# An antibody Fv against a DUF2535 family protein

The binder covers a largely helical surface of a DUF2535 family protein from Bacillaceae, where leucines lie among polar and positively charged side chains. The target shown may be a single domain of that protein.

Target: MLTKTIEFKSKYGRKVKISEVPVLKKDSPLYLRVNLRLHQFITKVMNHNEPKTIFSFREHLKRTTKWSEYEEIYQSEELKNNA

Starting Fv: VH: EVQLQQSGPELVQPGASVKISCKTSGYSFTNDFYHWVKQSHGKSLEWIGGIGELFDFLSYKQSFKDKATLTVDKSSSTAYMELNSLTSEDSAVYYCATGFLEYWGQGTLVTVSA VL: DILLTQSPAILSVSPGERVSFSCRASQSVGGDLHWFQQRINGSPRLLIEYATTLQSGIPSRFSGSGSGTDFTLTINSVESEDIADYYCQQDDNLPLTFGSGTKLEIK

Here is the predicted structure of the unmutated complex.
């Protein structure tokens, strides 16, 4: 599975990173839902006023959603691609 | 602090189009994602659609796909919604809001005269 | 589309009373249920996100509970400034949907 890390400066001036962001094709069935949730998470991180600077999108989804719907995005993509 | 300022009220004839603007001020990454919401008099809130160019998001509720067109001008931090072929059923207050509906504009009243 | 059913449509209470607003989803939304306040002539205001998390600047008399399909917003001691319409909203799935609302009246 392909993931990426995005980096930006929060409104409090801290350089922050969001890791484990999935790289999805536009025709993926979860493309729009994942992108909506990513925008929402970026907004939370932008407004974060604590020392933490690295945030996992995967852990965010686990905590805030029906993880069973998203879990496959992160599992076995290389096995699926090689099959 | 984030503020969303919408364009003023519109009084229009049936069949016309309107383009509502939503200008964001204040420091916020959320300026890159907007939702639009319709509220008819005495009725609940109805999501029209959302647009966020950073991650190529554009989605409409099915009933608005042929009614509304959402765009963003990033250089001016302004989102737009165009409503076409207006009828009396389109008379409502229209809101813009940011990423997870945390910040809302003041609303734009659209009145379609008979 | 996920239907959010709010009950009752109108709550009429005296200042200082405890009041609860009900929201039921037509299918599970997990914890993706949020609560809004809208005063007369005002814009919606986010009160509670993810069913239970109080937004910054919202008085602690507001609280939320529930998961899945059944959710509750509670004001533990109503004040006159709480006169408003209250809406639940889900973002578990597209399209985003709002409940029909509950009007709070103060005697």
């Amino acid at each position: 599975m392909l993931t990426k890390t995005i980096e930006f400066k929060s409104k409090y001036g801290r350089k922050v990173k969001i890791s484990e962001v999935p790289v999805l094709k536009k025709d993926s069935p979860l493309y729009l839902r994942v992108n909506l949730r990513l925008h929402q998470f970026i907004t939370k991180v932008m407004n974060h006023n604590e020392p933490k600077t690295i945030f996992s999108f995967r852990e965010h989804l686990k905590r805030t959603t029906k993880w069973s719907e998203y879990e496959e995005i992160y599992q076995s993509e290389e096995l699926k691609n090689n099959a | 602090e984030v503020q969303l300022q919408q364009s003023g009220p519109e009084l229009v004839q049936p069949g016309a189009s309107v383009k509502i603007s939503c200008k964001t001020s204040g420091y916020s990454f959320t300026n890159d994602f907007y939702h639009w919401v319709k509220q008819s008099h005495g009725k609940s809130l109805e999501w029209i659609g959302g647009i966020g160019e950073l991650f190529d998001f554009l989605s409409y509720k099915q009933s608005f796909k042929d009614k509304a067109t959402l765009t963003v001008d990033k250089s001016s931090s302004t989102a737009y919604m165009e409503l076409n072929s207006l009828t009396s059923e389109d008379s409502a207050v229209y809101y813009c809001a940011t990423g997870f509906l945390e910040y809302w504009g003041q609303g734009t009243l659209v009145t379609v005269s008979a | 589309d996920i239907l959010l059913t709010q009950s009752p449509a109108i709550l009429s209470v005296s200042p200082g009373e405890r009041v609860s607003f009900s929201c039921r989803a037509s299918q599970s939304v997990g914890g993706d249920l949020h609560w809004f306040q809208q005063r007369i002539n005002g814009s919606p205001r986010l009160l509670i996100e993810y069913a239970t998390t109080l937004q910054s600047g919202i008085p602690s008399r507001f609280s939320g509970s529930g998961s899945g399909t059944d959710f509750t917003l509670t004001i533990n001691s109503v004040e006159s400034e709480d006169i408003a319409d209250y809406y639940c909203q889900q973002d578990d799935n597209l399209p985003l949907t709002f409940g029909s609302g509950t009007k709070l009246e103060i005697k």

All structures and binding effects here come from computation, not laboratory measurement. Numbering runs sequentially along each chain, without an antibody numbering scheme. Each mutant is made from and compared with the template, the best design so far.

## 1. Heavy Phe57Ile

Q: Heavy Phe57 in CDR-H2 rests against target Leu32, Asn35 and Leu36. What does Phe57Ile do?

A: Predicted affinity decreases sharply, and the template stays. The mutant cannot be placed reliably; isoleucine probably covers this patch less well than a flat ring.

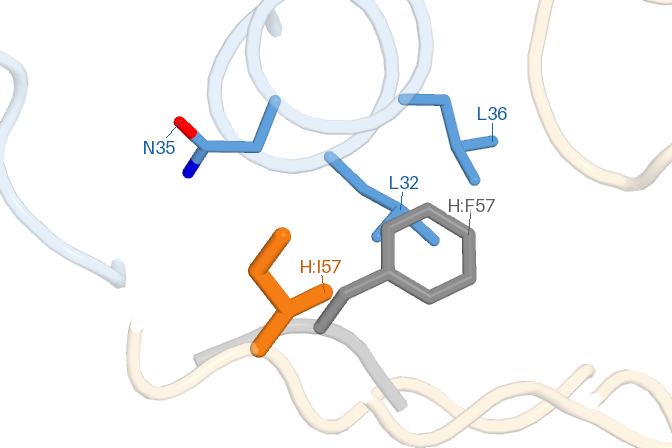
Heavy Phe57Ile near target Leu32, Asn35 and Leu36, with the old side chain gray, the new one orange and target residues blue. Dashes in these pictures mark polar contacts in a single prediction; the discussion ignores those that don't recur across predictions.

## 2. Heavy Asp56Gln

Q: Heavy Asp56 in CDR-H2 forms a salt bridge with target Lys26. How does Asp56Gln fare?

A: It ranks worse and is dropped. Its pose is uncertain, but losing the charge that pairs with lysine is a plausible cause.

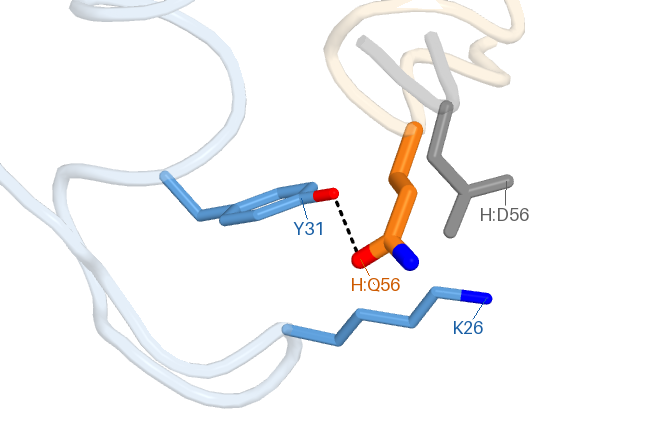
Heavy Asp56Gln near target Lys26 and Tyr31.

## 3. Light Glu49Gly

Q: Light Glu49, a framework residue, makes a salt bridge to target Lys44. What follows from Glu49Gly?

A: The calculation disfavors it, so glutamate remains. No dependable pose emerges, though glycine has no side chain to reach Lys44, which may explain the loss.

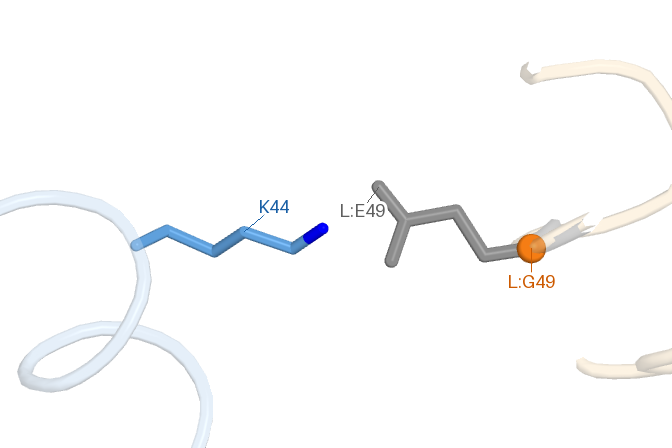
Light Glu49Gly, laid onto the template's pose, near target Lys44.

## 4. Heavy Ser59Thr

Q: Heavy Ser59 in CDR-H2 grazes target Leu32. What happens with Ser59Thr?

A: It is predicted to bind worse and is set aside. Its placement is unresolved, and serine's faint contact offers little explanation.

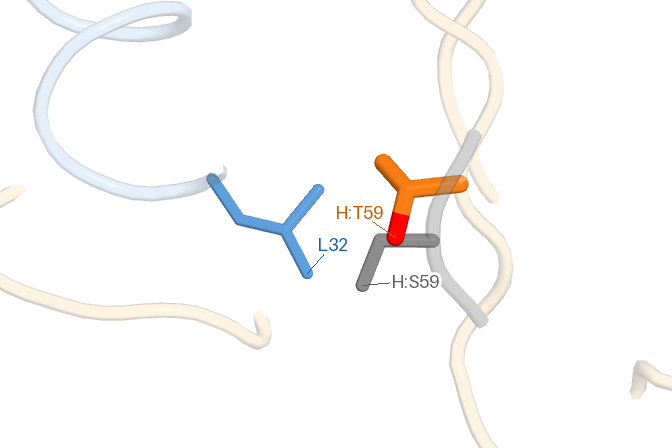
Heavy Ser59Thr near target Leu32.

## 5. Heavy Phe29Leu

Q: Heavy Phe29 in CDR-H1 has no consistent contact with the target. What does Phe29Leu bring?

A: A large predicted gain makes this the new template. Leucine only brushes target Met46. Elsewhere, heavy Asp56 packs against and hydrogen-bonds to target Tyr31, light Asp32 meets target Thr65, and light Asp92 loses its salt bridge to target Arg37. The benefit may be indirect, through a shift in how the Fv sits.

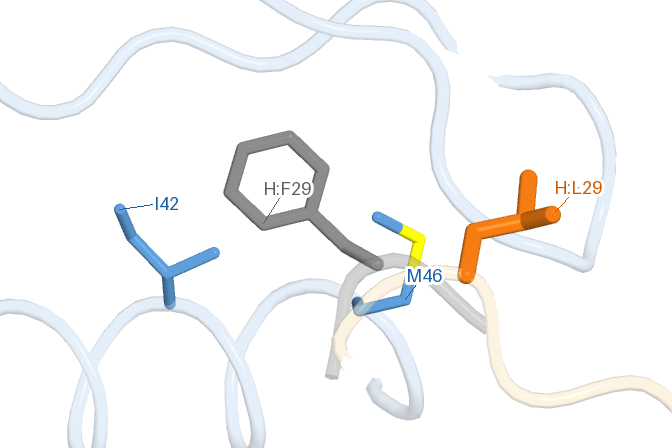
Heavy Phe29Leu near target Ile42 and Met46.

## 6. Heavy Asn31Asp and Phe100Leu

Q: Heavy Asn31 in CDR-H1 makes no lasting target contact, while heavy Phe100 in CDR-H3 lies against target Gln40. How do Asn31Asp and Phe100Leu fare together?

A: Predicted affinity increases, and both enter the template. Asp31 likewise lacks steady contact, while Leu100 packs against target Gln40 and Thr43. Leucine may fit better, but this mutant cannot separate the mutations' effects.

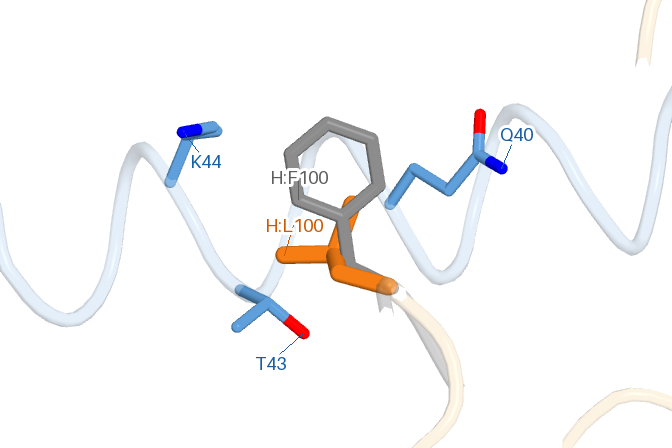
Heavy Phe100Leu near target Gln40, Thr43 and Lys44.

## 7. Light Tyr50Trp

Q: Light Tyr50 in CDR-L2 leans on target Thr64. What is the effect of Tyr50Trp?

A: The ranking is essentially unchanged, so tyrosine stays. Tryptophan additionally reaches target Lys44 and His60, but light Asp92 loses its salt bridge to target Lys66, perhaps offsetting that packing.

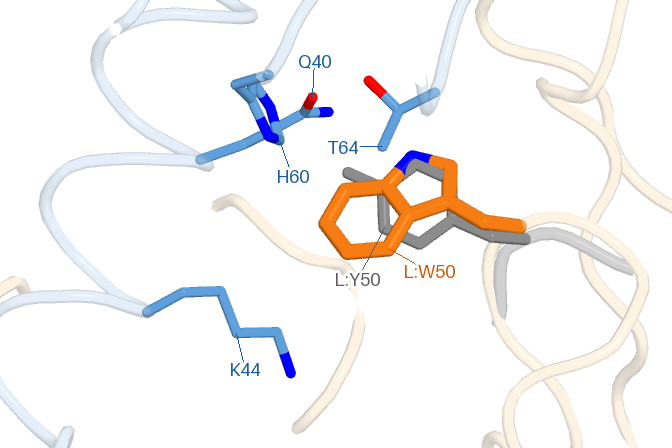
Light Tyr50Trp near target Gln40, Lys44, His60 and Thr64.

## 8. Heavy Leu100Phe

Q: Heavy Leu100 sits against target Gln40 and Thr43. What does the reversion Leu100Phe do?

A: It ranks far worse, and leucine is kept. The ring adds contact with target Lys44, while light Leu94 loses its packing on target Arg33. With heavy Asp31 unchanged, this isolates a preference for leucine, possibly because the bulkier ring disturbs the fit.

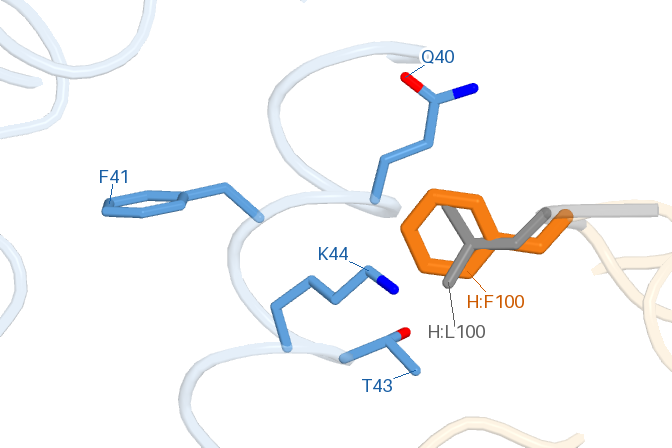
Heavy Leu100Phe near target Gln40, Phe41, Thr43 and Lys44.

## 9. Light Gly31Thr

Q: Light Gly31 in CDR-L1 skims target Thr64. Does Gly31Thr matter?

A: Predicted affinity holds about level, and the template stands. Threonine makes the same marginal contact, apparently adding little.

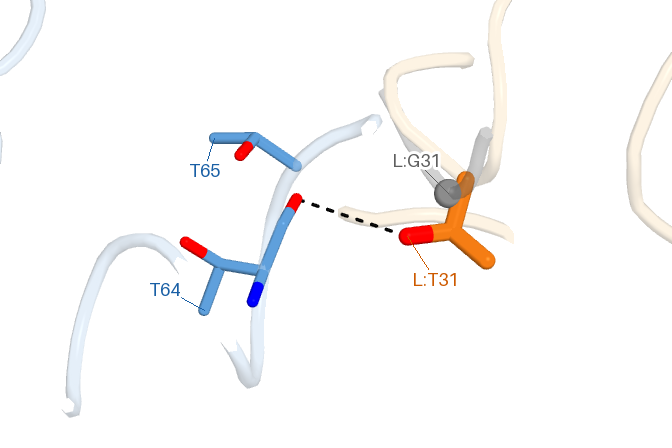
Light Gly31Thr near target Thr64 and Thr65.

## 10. Light Leu96Ile

Q: Light Leu96 in CDR-L3 lightly contacts target Leu36. How does Leu96Ile compare?

A: It ranks about the same and is not adopted. Isoleucine also just grazes Leu36, as might be expected from its similar size and chemistry.

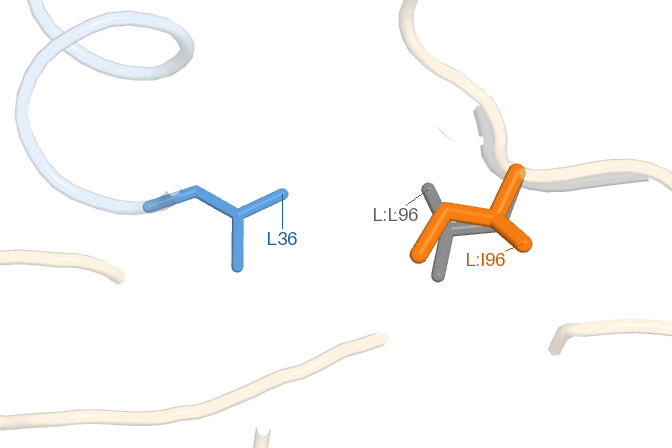
Light Leu96Ile near target Leu36.

## 11. Light Asp32Leu

Q: Light Asp32 in CDR-L1 forms a salt bridge with target Arg37. What comes of Asp32Leu?

A: It is predicted to bind better and becomes the template. Leucine packs against target Arg37 and Thr65, light Asp91 takes up a salt bridge to Arg37, and light Gly31 forms a backbone-to-backbone hydrogen bond with target Thr64. These gains seem to outweigh losing the bonds from light Ser28 and Asp92 to target Lys66.

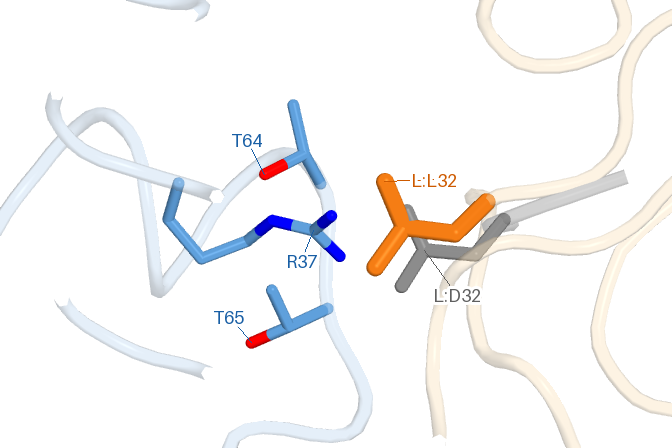
Light Asp32Leu near target Arg37, Thr64 and Thr65.

## 12. Light Glu49Tyr

Q: Light Glu49 still pairs with the charge of target Lys44. What does Glu49Tyr change?

A: The calculation shows no clear preference, so glutamate is retained. Tyrosine packs against and hydrogen-bonds to Lys44, apparently replacing the salt bridge adequately. Heavy Leu100 and light Leu32 and Tyr50 gain contacts, while light Asn93 loses its packing on target Arg33.

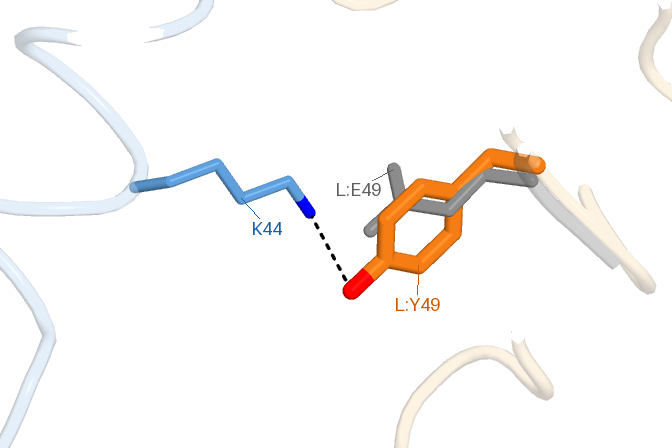
Light Glu49Tyr near target Lys44.

## 13. Heavy Phe55Leu

Q: Heavy Phe55 in CDR-H2 covers target Leu38, His39 and Ile42, with a backbone hydrogen bond to target Asn35. How does Phe55Leu do?

A: Predicted binding is similar, leaving the template in place. Leucine keeps the hydrogen bond and trades packing on Ile42 for Asn35, suggesting that a ring is optional here.

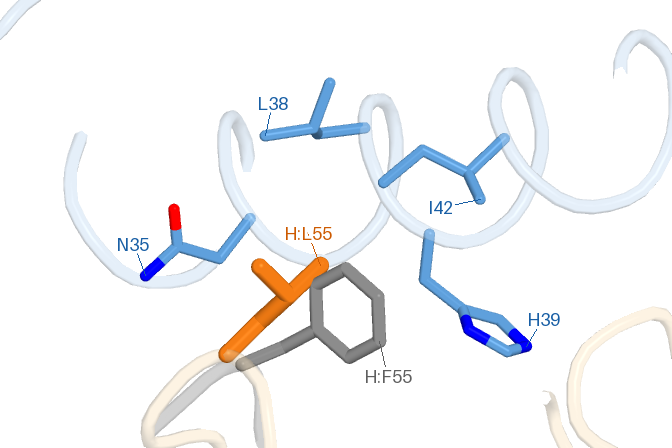
Heavy Phe55Leu near target Asn35, Leu38, His39 and Ile42.

## 14. Light Asn93Ser

Q: Light Asn93 in CDR-L3 lies along target Arg33. What results from Asn93Ser?

A: The mutant ranks roughly level, and asparagine stays. Serine scarcely reaches Arg33, so this packing probably contributes little.

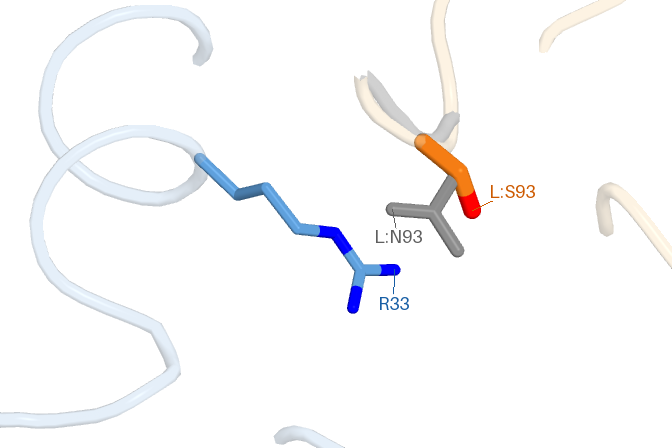
Light Asn93Ser near target Arg33.

## 15. Light Leu96Tyr

Q: Light Leu96 has only a glancing contact with target Leu36. What about Leu96Tyr?

A: A large predicted loss leaves the template unchanged. Tyrosine packs against Leu36, but the backbone hydrogen bond between light Gly31 and target Thr64 disappears. The larger side chain may push the light chain out of position.

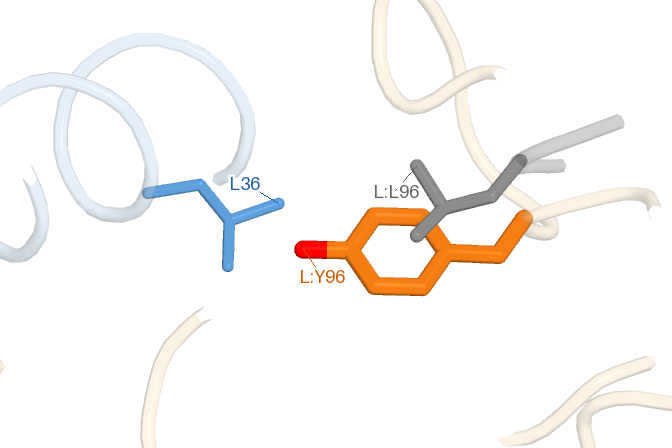
Light Leu96Tyr near target Leu36.

## 16. Heavy Ser59Tyr and light Asp91Asn

Q: Heavy Ser59 grazes target Leu32. Light Asp91 in CDR-L3 has a salt bridge and backbone hydrogen bond to target Arg37, and hydrogen-bonds to target Gln40. How do Ser59Tyr and Asp91Asn fare together?

A: Predicted affinity decreases, and neither is kept. Tyr59 packs against target Leu32, while Asn91 retains only the backbone bond. Heavy Phe57 loses contact with target Leu36, and light Gly31 its bond to target Thr64. Added bulk, lost charge or both could be responsible.

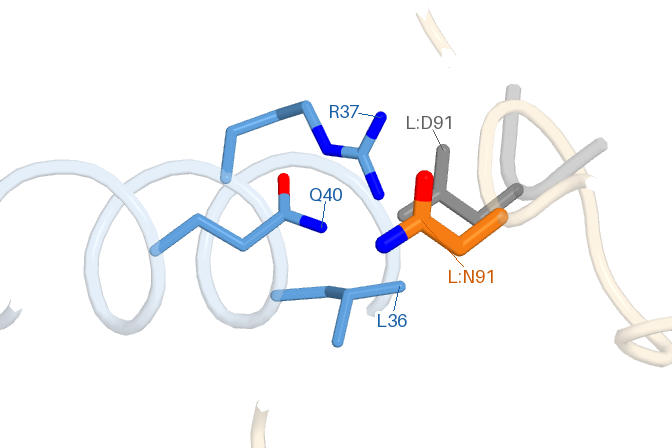
Light Asp91Asn near target Leu36, Arg37 and Gln40.

## 17. Heavy Phe33Thr

Q: Heavy Phe33 in CDR-H1 rests on target Leu36 and His39. What is the outcome of Phe33Thr?

A: The calculation strongly disfavors it, so phenylalanine remains. Thr33 and the backbone of heavy Thr30 both hydrogen-bond to His39, but this apparently cannot replace the ring's packing.

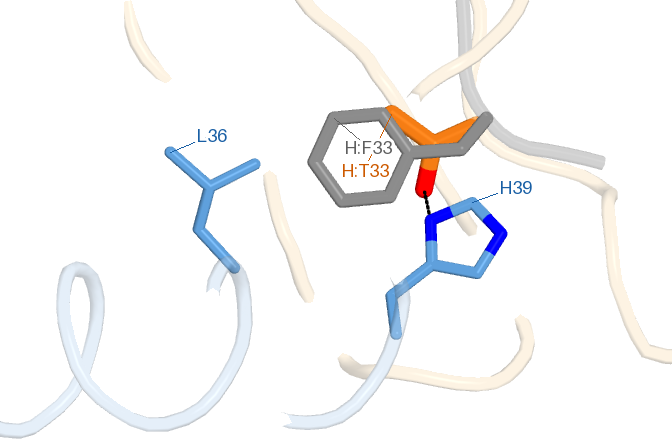
Heavy Phe33Thr near target Leu36 and His39.

## The best design

Mutant 11 is best overall, carrying heavy Phe29Leu, Asn31Asp and Phe100Leu and light Asp32Leu. It is predicted to bind far better than the starting Fv, with a confidently modelled interface.

Final Fv: VH: EVQLQQSGPELVQPGASVKISCKTSGYSLTDDFYHWVKQSHGKSLEWIGGIGELFDFLSYKQSFKDKATLTVDKSSSTAYMELNSLTSEDSAVYYCATGLLEYWGQGTLVTVSA VL: DILLTQSPAILSVSPGERVSFSCRASQSVGGLLHWFQQRINGSPRLLIEYATTLQSGIPSRFSGSGSGTDFTLTINSVESEDIADYYCQQDDNLPLTFGSGTKLEIK

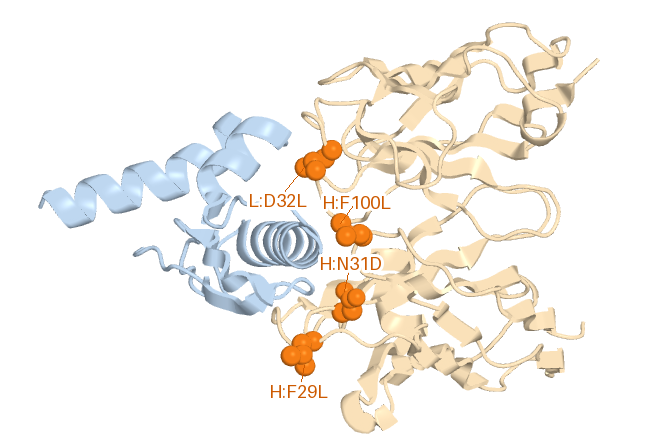
The final complex, with the target pale blue, the binder pale orange and side chains that differ from the start as orange spheres.

## What this target wants from a binder

The predictions favor aromatic rings at heavy 33 and 57, covering target Leu32, Leu36 and His39, while heavy 55 accepts phenylalanine or leucine. They prefer leucine at heavy 100 against target Gln40 and Thr43, at light 32 against target Arg37 and Thr65, and at heavy 29, where the effect seems indirect.

Around this packing, they favor aspartate at heavy 56 for target Lys26, and glutamate or tyrosine at light 49 for target Lys44. Light Asp91 appears to suit target Arg37, though its role is not isolated.

The predicted losses advise against shrinking the rings at heavy 33 and 57, removing the light 49 side chain, enlarging heavy Ser59, or placing phenylalanine at heavy 100 or tyrosine at light 96. Extra contact alone does not ensure a predicted gain.